The target was a carrier domain-containing protein from Bacillales.

Target sequence: MREKLLELVLKTIDEFNIAYQQKLPLEKGEETPLYGKDGVVDSLGLVSLIVMIEQAIEDEWEVSLILADERALSQKTSPFLNVSLLVNYINSLMDEEIPVWTDRSL

Starting nanobody, numbered sequentially along the chain: EVQLVESGGGLVQPGGSLRLSCAASGRSISDLVMAWYRQAPGKGRELVAGINEEGGTLYADSVKGRFTISRDNAKNTLYLQMNSLRPEDTAVYYCAAYEFITDSEDPDLTYILAYWGQGTLVTVSS

Modelled complex:
Amino acid sequence: MREKLLELVLKTIDEFNIAYQQKLPLEKGEETPLYGKDGVVDSLGLVSLIVMIEQAIEDEWEVSLILADERALSQKTSPFLNVSLLVNYINSLMDEEIPVWTDRSL
Amino acid sequence: EVQLVESGGGLVQPGGSLRLSCAASGRSISDLVMAWYRQAPGKGRELVAGINEEGGTLYADSVKGRFTISRDNAKNTLYLQMNSLRPEDTAVYYCAAYEFITDSEDPDLTYILAYWGQGTLVTVSS
């Protein structure tokens, strides 16, 4: 399921780049920086992207997640630093919300 | 903790105007990123307009030139002025606020908390 999450997140970033004339460097794949000293988006850009991702997840798996949540505070590293960390964080939230999430059958 | 309450929605004719308000309580909005989102029947939630801590704004292409986001720090209130309304603008409009929490020891350790209002319905119809 992590691979499907990664594909969904990268697709959403592509849509975000087009819709808001942003240039998140998708050629870096999982290493694509988001927010922080190496990040490309500002605070408003980041929260806009987060909501687009939340909507994409709901469209695909019918799960309503809020990513900007206190559960992010328990992470050792900010989940918003790059794509890899964000996907890992989303994967952990889905595992809590859907008992069969790690089961590849939908 | 931030509580957000939207108001100003209602029924309006095409070409009309409405001003939405989002009253905040619990803390000042002056340092927050804030935004309006909307959700039309049978559709997903989309960004309408946002405003950052410094007053910079972002608008969806579908509302550029028609809608204006602003805030009044003295009233602790976010506004959305909606002009030249179209039937496609019919939706529940939500106010959101975002608190960015940056670790004092590592500036890359930034976390975000989101607060949402309950929404206000805007119907644009003859």

Nothing here was measured experimentally; all structures and binding effects are computational predictions.

## Candidate 1: positions 108 and 111

Mutating the binder's Asp108 to Lys and Tyr111 to Ile left predicted affinity about the same. Lys108 lost the aspartate's hydrogen bond to the target's Lys37 backbone. Tyr111 had lain against target Ala72, Leu73, Ser78 and Pro79 and bonded to the Gln75 backbone, whereas isoleucine kept only Leu73. The contacts did not explain why this was tolerated. The starting nanobody remained the current lead.

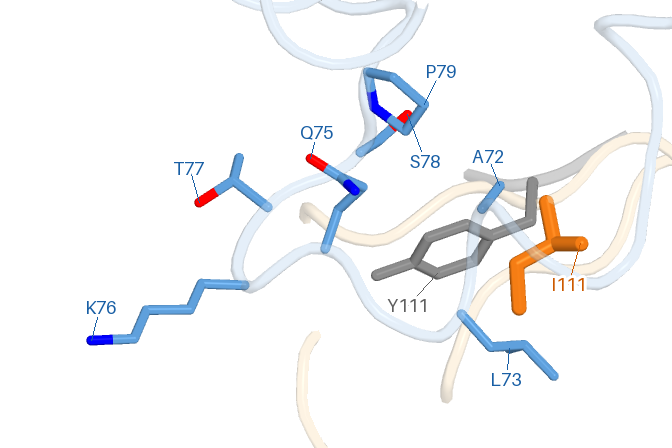
Tyr111 to Ile, with the old side chain in gray, the new one in orange, and target residues including Leu73 and Pro79 in blue. The close-ups each come from a single predicted structure, whose polar contacts are dashed; some don't hold up in repeat predictions, and the text doesn't count them.

## Candidate 2: positions 51 and 57

Ile51 to Trp with Thr57 to Met scored level with the current lead. Both CDR2 positions only grazed the target's Leu44, before and after, so the larger side chains apparently found little extra surface to bury.

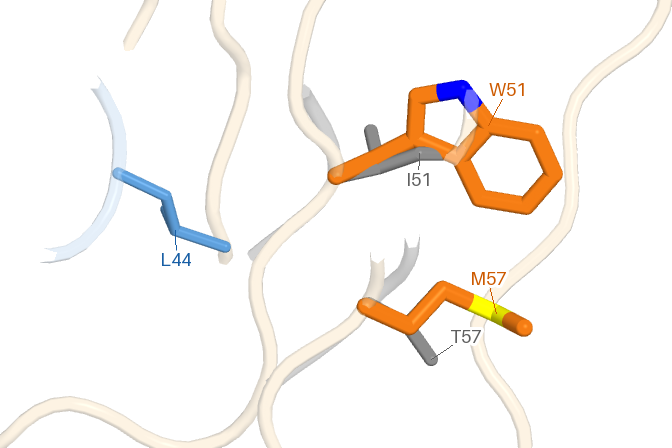
Ile51 to Trp and Thr57 to Met, with target Leu44.

## Candidate 3: positions 51 and 112

Ile51 to Phe and Ile112 to Ala brought neither a predicted gain nor a loss. Position 51 stayed peripheral. In CDR3, alanine gave up the isoleucine's close contacts with target Leu46, Ala68 and Phe80 and its backbone hydrogen bond with Asp69. The binder may have compensated, since its Phe100 reached Leu46 and its Ile101 and Leu113 met target Leu73.

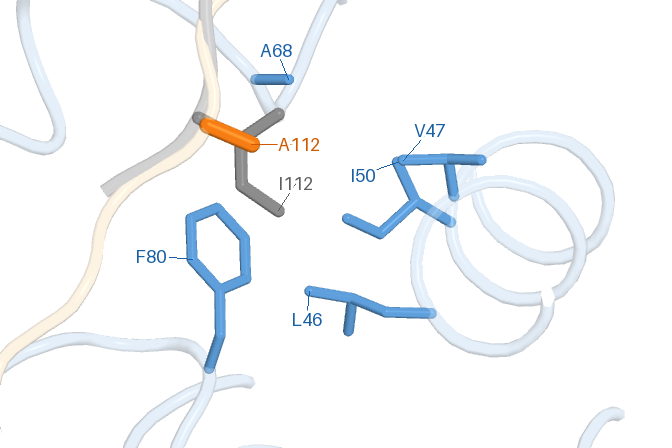
Ile112 to Ala, with target residues including Leu46, Ala68 and Phe80.

## Candidate 4: positions 52 and 110

With Asn52 to Asp and Thr110 to Val, predicted affinity was essentially unchanged. Asp52 in CDR2 settled against target Leu44 but brought its negative charge near target Asp42, effects that may have cancelled. Val110, similar in shape to threonine, kept the contact with target Tyr35 and the backbone hydrogen bond to Ser78, suggesting that the hydroxyl was dispensable.

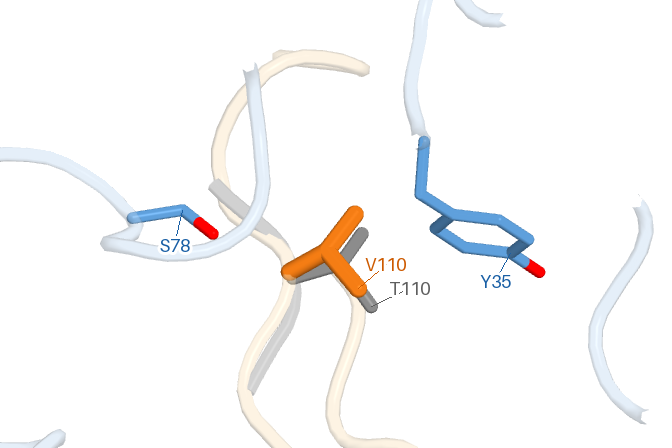
Thr110 to Val beside target Tyr35 and Ser78.

## Candidate 5: positions 58 and 100

Leu58 to Val together with Phe100 to Ala scored below the current lead. Val58 still met target Tyr20 and Leu44. The Phe100 ring in CDR3 had covered target Tyr35, Ser43 and Val47, whereas alanine scarcely reached Tyr35, and the binder's Asp108 and Ile112 also lost hydrogen bonds. Removing the ring was the likelier cause, though it was not tested alone.

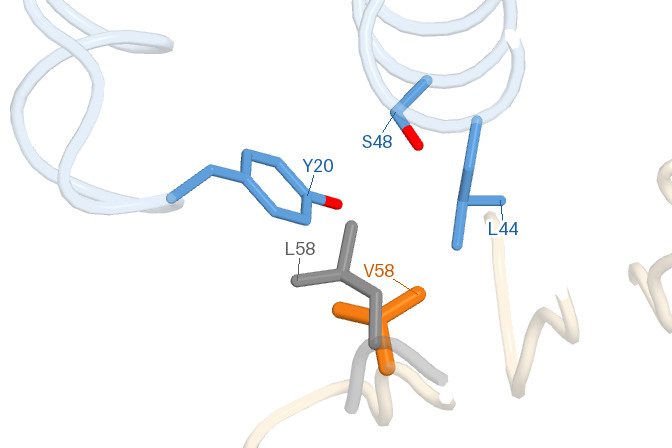
Leu58 to Val, with target Tyr20, Leu44 and Ser48.

## Candidate 6: positions 50 and 56

Gly50 to Ser and Gly56 to Phe made no appreciable difference to predicted affinity. Like the glycines, both new CDR2 residues only brushed target Leu44. Hydrogen bonds from binder Glu53 to target Ser43 and from binder Ile112 to target Asp69 disappeared, which suggested that neither was essential.

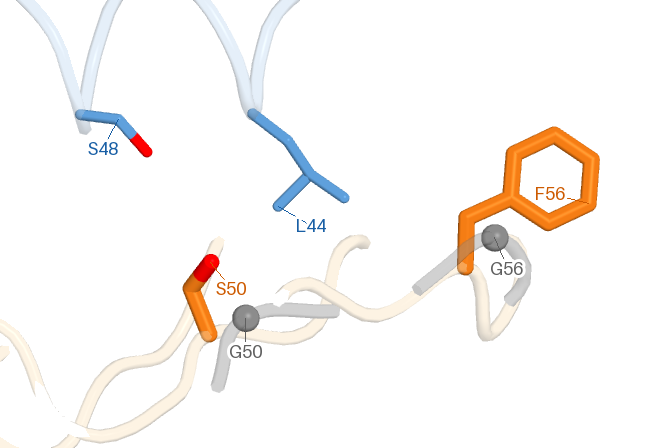
Gly50 to Ser and Gly56 to Phe, with target Leu44 and Ser48.

## Candidate 7: positions 33 and 51

Val33 to Trp plus Ile51 to Leu gave a predicted loss. The CDR1 tryptophan kept the valine's contact with target Leu44 and added Val47, while Leu51 made no lasting contact. Elsewhere, binder Leu47 left target Tyr20, and binder Asp108 no longer rested against target Lys37. The bulky indole may have shifted the binder's fit, at a cost greater than its added contact.

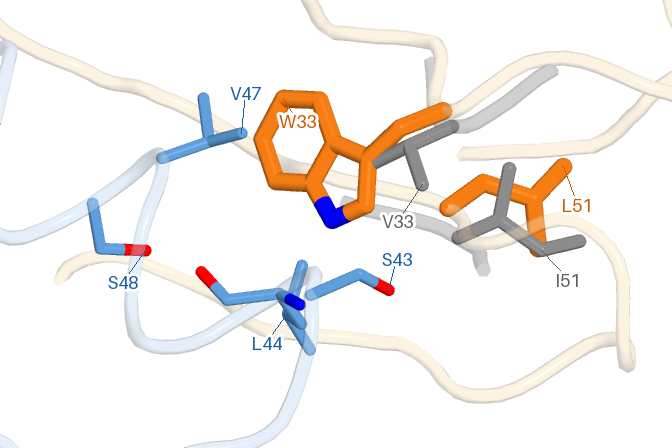
Val33 to Trp and Ile51 to Leu, with target Ser43, Leu44, Val47 and Ser48.

## Candidate 8: positions 51 and 59

The candidate carrying Ile51 to Leu and Tyr59 to Met scored about even with the current lead. Position 51 remained at the fringe of target Leu44, and Met59 lost only a faint contact with target Tyr20. Because Leu51 was tolerated here, Trp33 became the more probable source of the previous loss.

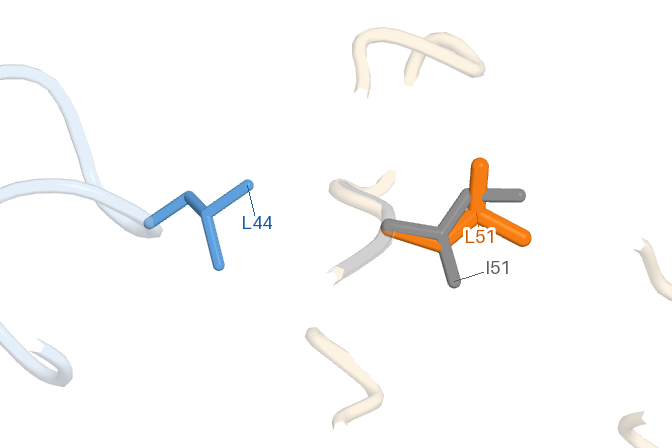
Ile51 to Leu, with target Leu44.

## Candidate 9: positions 98 and 110

After Tyr98 to Val and Thr110 to His, predicted affinity was lower. Both CDR3 positions kept their target partners, Val47 for Val98 and Tyr35 and Ser78 for His110. However, binder Asp108 lost its bond to target Lys37 and its contact with Leu81. Either mutation could have unsettled the loop, and their direct contacts did not account for the result.

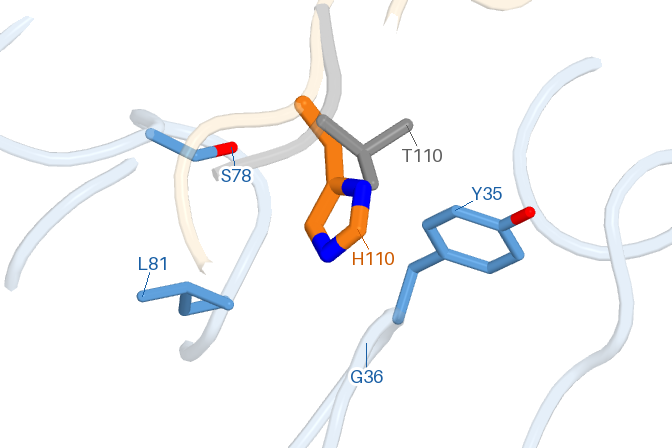
Thr110 to His, with target Tyr35, Gly36, Ser78 and Leu81.

## Candidate 10: positions 100 and 114

Phe100 to Asn with Ala114 to Leu produced a predicted loss. The small, polar asparagine only skimmed target Tyr35 and Ser43 and no longer reached Val47. Leu114 lost the backbone hydrogen bond that alanine had shared with target Ala68. This again fitted a need for a large hydrophobic group at 100, although bulk at 114 may have contributed.

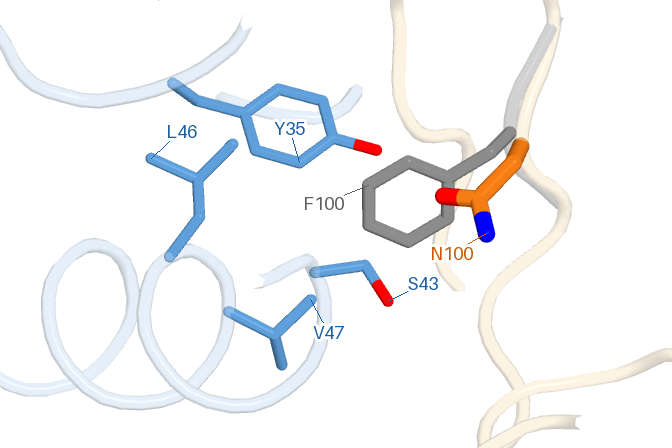
Phe100 to Asn, with target Tyr35, Ser43, Leu46 and Val47.

## Candidate 11: positions 58 and 111

Leu58 to Gly and Tyr111 to His left the prediction roughly where it was. Glycine gave up the leucine's close fit with target Tyr20 and Leu44. Histidine retained a ring against target Leu73 and Ser78 and hydrogen-bonded to the backbone of Ala72 in place of Gln75. Leu58 seemed to matter less than its contacts implied.

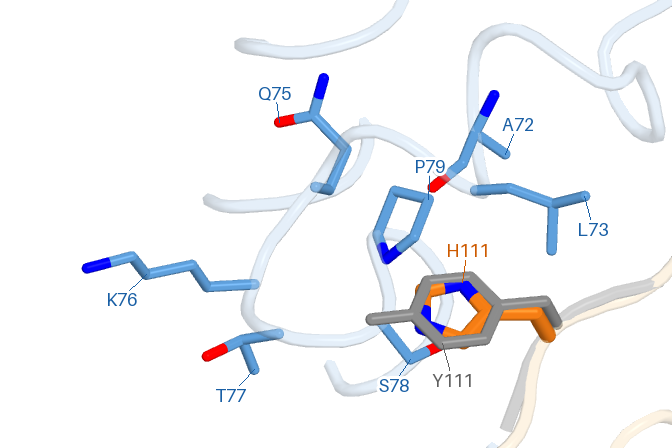
Tyr111 to His, with target residues including Ala72, Leu73 and Ser78.

## Candidate 12: positions 56 and 98

Gly56 to Ala combined with Tyr98 to Leu scored below the current lead. Ala56 stayed marginal to target Leu44 and Leu98 still met target Val47, while binder Asp108 came away from target Leu81. Since position 56 had accepted phenylalanine, losing Tyr98 was the likelier cause. An aliphatic side chain may not have replaced the broad face of its ring.

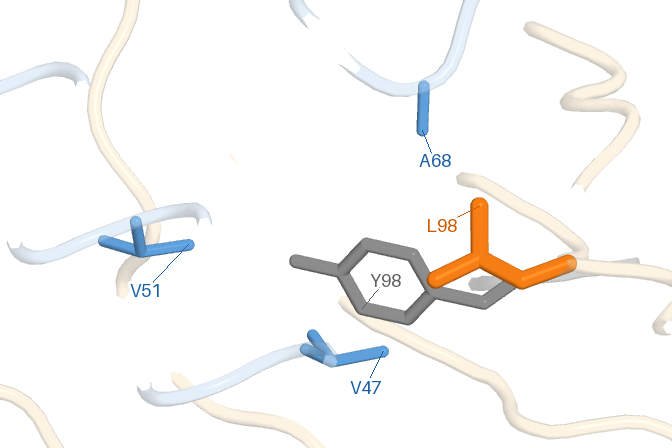
Tyr98 to Leu, with target Val47, Val51 and Ala68.

## Candidate 13: positions 108 and 111

Asp108 to Glu and Tyr111 to Met were neutral for predicted affinity. The longer acid lost the hydrogen bond to the target's Lys37 backbone. Methionine kept contact with target Leu73 and Ser78 but made no bond to Gln75. As in candidate 1, both positions appeared permissive.

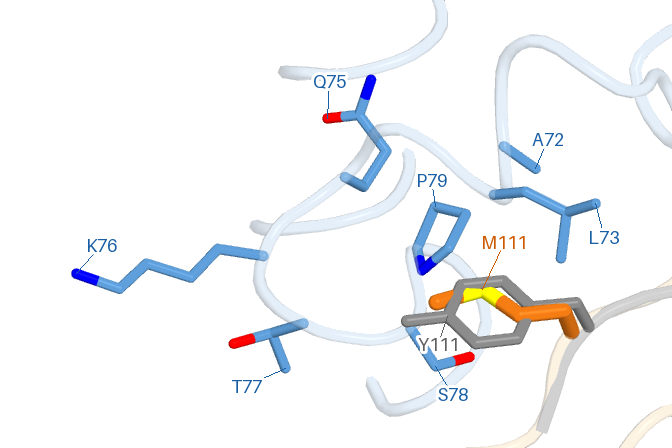
Tyr111 to Met, with target residues including Leu73, Gln75 and Ser78.

## Candidate 14: positions 33 and 108

Val33 to Asn and Asp108 to Gln lowered predicted affinity. Asn33 stayed against target Leu44 and added a hydrogen bond to Ser43, while Gln108 exchanged the bond to target Lys37 for a backbone bond with Ser78. Position 108 had tolerated other substitutions, which pointed toward Asn33. Burying an amide beside a leucine may have cost more than the new bond returned.

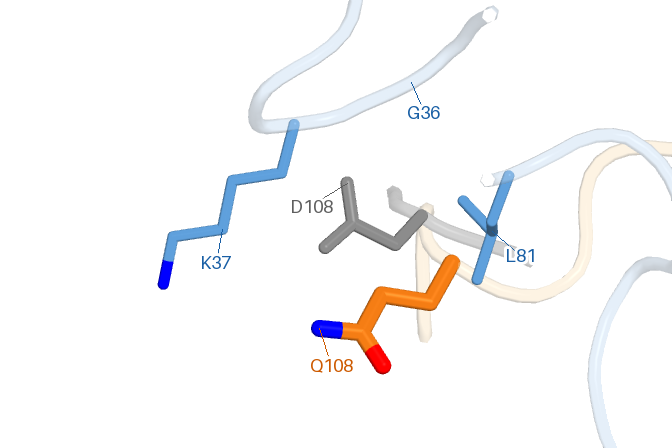
Asp108 to Gln, with target Gly36, Lys37 and Leu81.

## Candidate 15: positions 52 and 112

Asn52 to Asp with Ile112 to Val scored above the current lead. Asp52 made closer contact with target Leu44 than asparagine had. The shorter Val112 kept target Ala68 and Phe80 but released Leu46, which binder Phe100 took up. The backbone bond to target Asp69 was lost, as was the bond from binder Glu53 to target Ser43.

Asp52 had been part of a neutral pair in candidate 4, so a better fit of valine was plausible, but neither mutation was isolated. Both were carried forward in the new lead.

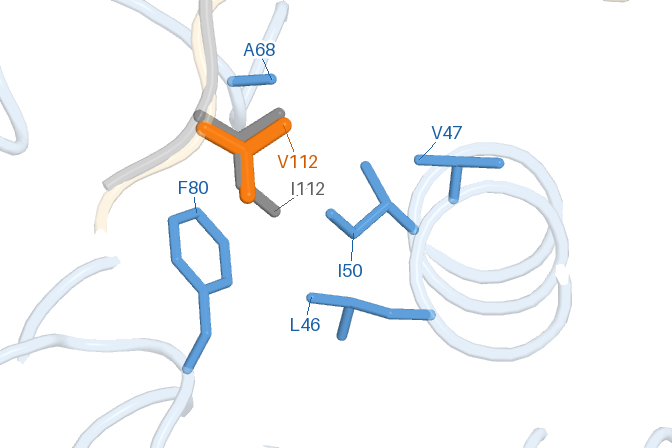
Ile112 to Val, with target residues including Leu46, Ala68 and Phe80.

## Candidate 16: positions 98 and 109

Introducing Tyr98 to Arg and Leu109 to Asn resulted in a predicted loss. Leu109 in CDR3 had only skirted the target's Lys76 to Ser78 stretch, whereas asparagine lay against Thr77 and hydrogen-bonded to the Ser78 backbone. Arg98 still met target Val47, but placed a charge on a hydrophobic surface, a likely penalty. In the binder's framework, Trp116 left target Val51 and Arg45 lost a salt bridge with target Glu54.

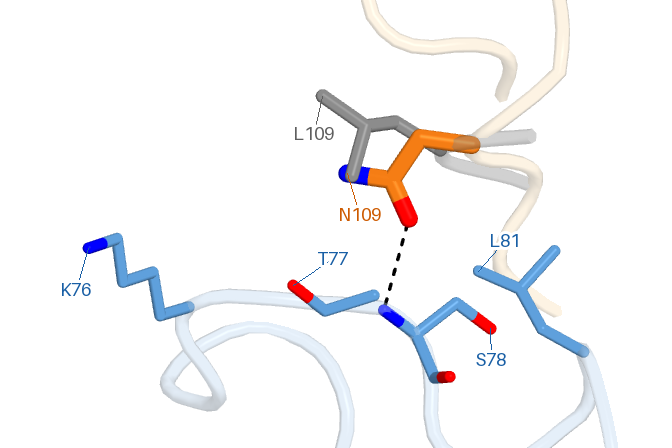
Leu109 to Asn, with target Lys76, Thr77, Ser78 and Leu81.

## Candidate 17: positions 109 and 114

Leu109 to Asn paired with Ala114 to Ser gave a large predicted gain. Asn109 again replaced the leucine's glancing contacts with a close fit to target Thr77 and a bond to the Ser78 backbone. Ser114 kept the alanine's backbone pairing with target Ala68 and added a side-chain hydrogen bond to the same backbone. Binder Glu53 also regained target Ser43.

Small polar side chains probably suited these sites because they could satisfy exposed backbone groups, though each mutation's share was unknown. The result also implicated Arg98 in the previous loss. This candidate became the current lead.

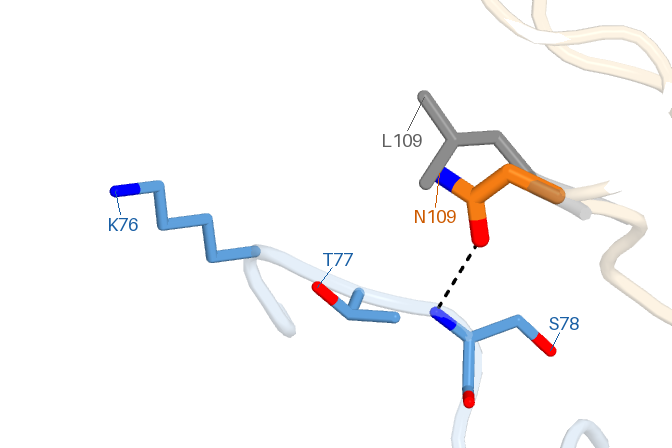
Leu109 to Asn beside target Lys76, Thr77 and Ser78.

## Candidate 18: positions 58 and 110

Leu58 to Val and Thr110 to Val scored on a par with the current lead, which was retained. Val58 preserved the contacts with target Tyr20 and Leu44. Val110 stayed against target Tyr35, and its bond to Ser78 survived, as expected for one made through the binder's backbone.

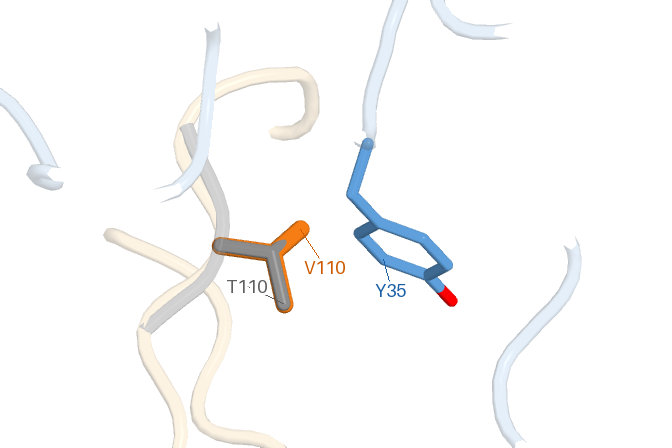
Thr110 to Val, with target Tyr35.

## Candidate 19: positions 98 and 109

With Tyr98 to Leu and Asn109 to Thr, predicted affinity was far lower. Thr109 touched target Ser78 but lost the asparagine's hydrogen bond and its contact with Thr77. Leu98 kept target Val47, yet binder Val33, Leu47 and Glu53 parted from target Leu44, Tyr20 and Ser43, respectively. Losing both the ring and the loop bond may have compounded the damage.

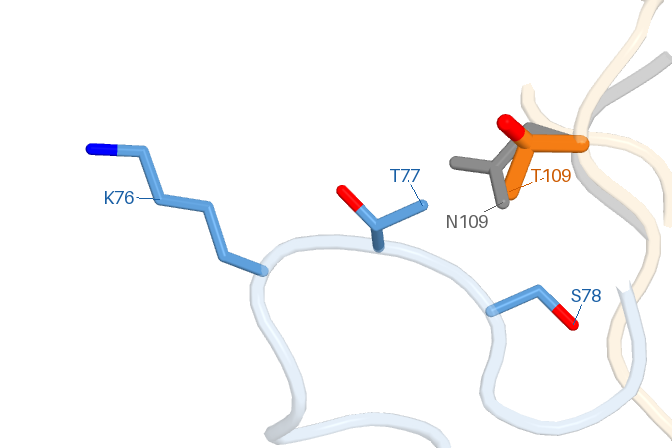
Asn109 to Thr, with target Lys76, Thr77 and Ser78.

## The final design

Candidate 17 was the best overall and scored far above the starting nanobody. It carried Asn52 to Asp, Leu109 to Asn, Ile112 to Val and Ala114 to Ser, and its interface was predicted with confidence.

Final sequence: EVQLVESGGGLVQPGGSLRLSCAASGRSISDLVMAWYRQAPGKGRELVAGIDEEGGTLYADSVKGRFTISRDNAKNTLYLQMNSLRPEDTAVYYCAAYEFITDSEDPDNTYVLSYWGQGTLVTVSS

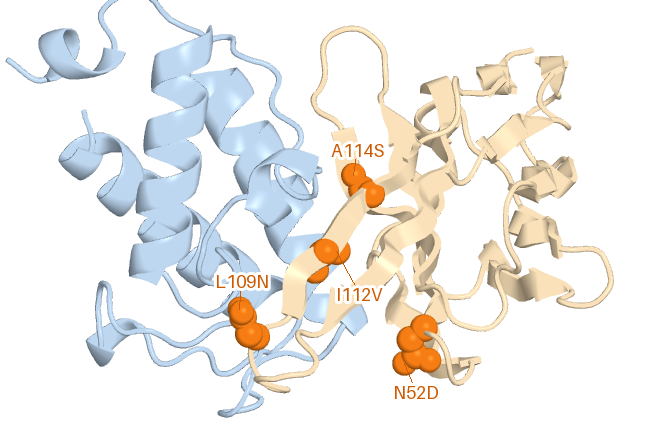
The final complex, with the target in pale blue, the binder in pale orange, and side chains that differ from the start as orange spheres.

## What the predictions favored

The predictions favored hydrophobic cover for the target helix bearing Leu44, Leu46, Val47 and Val51. The binder supplied it through aromatic Tyr98 and Phe100 in CDR3, compact Val33 in CDR1, and framework Tyr37 and Trp116. Further along CDR3, the preferred combination was valine at 112 against target Ala68 and Phe80, with asparagine at 109 and serine at 114 bonding to the target backbone at Ser78 and Ala68. Asp52 accompanied a gain, but its own contribution was unresolved.

Every candidate that replaced the binder's Val33, Tyr98 or Phe100 had lower predicted affinity, although each carried a second mutation. Those replacements were the clearest changes to avoid, followed more tentatively by leucine at 114 and threonine at 109. Binder positions 58, 108 and 111 tolerated varied side chains, and extra bulk at the peripheral positions 50, 51, 56 and 57 brought no predicted gain.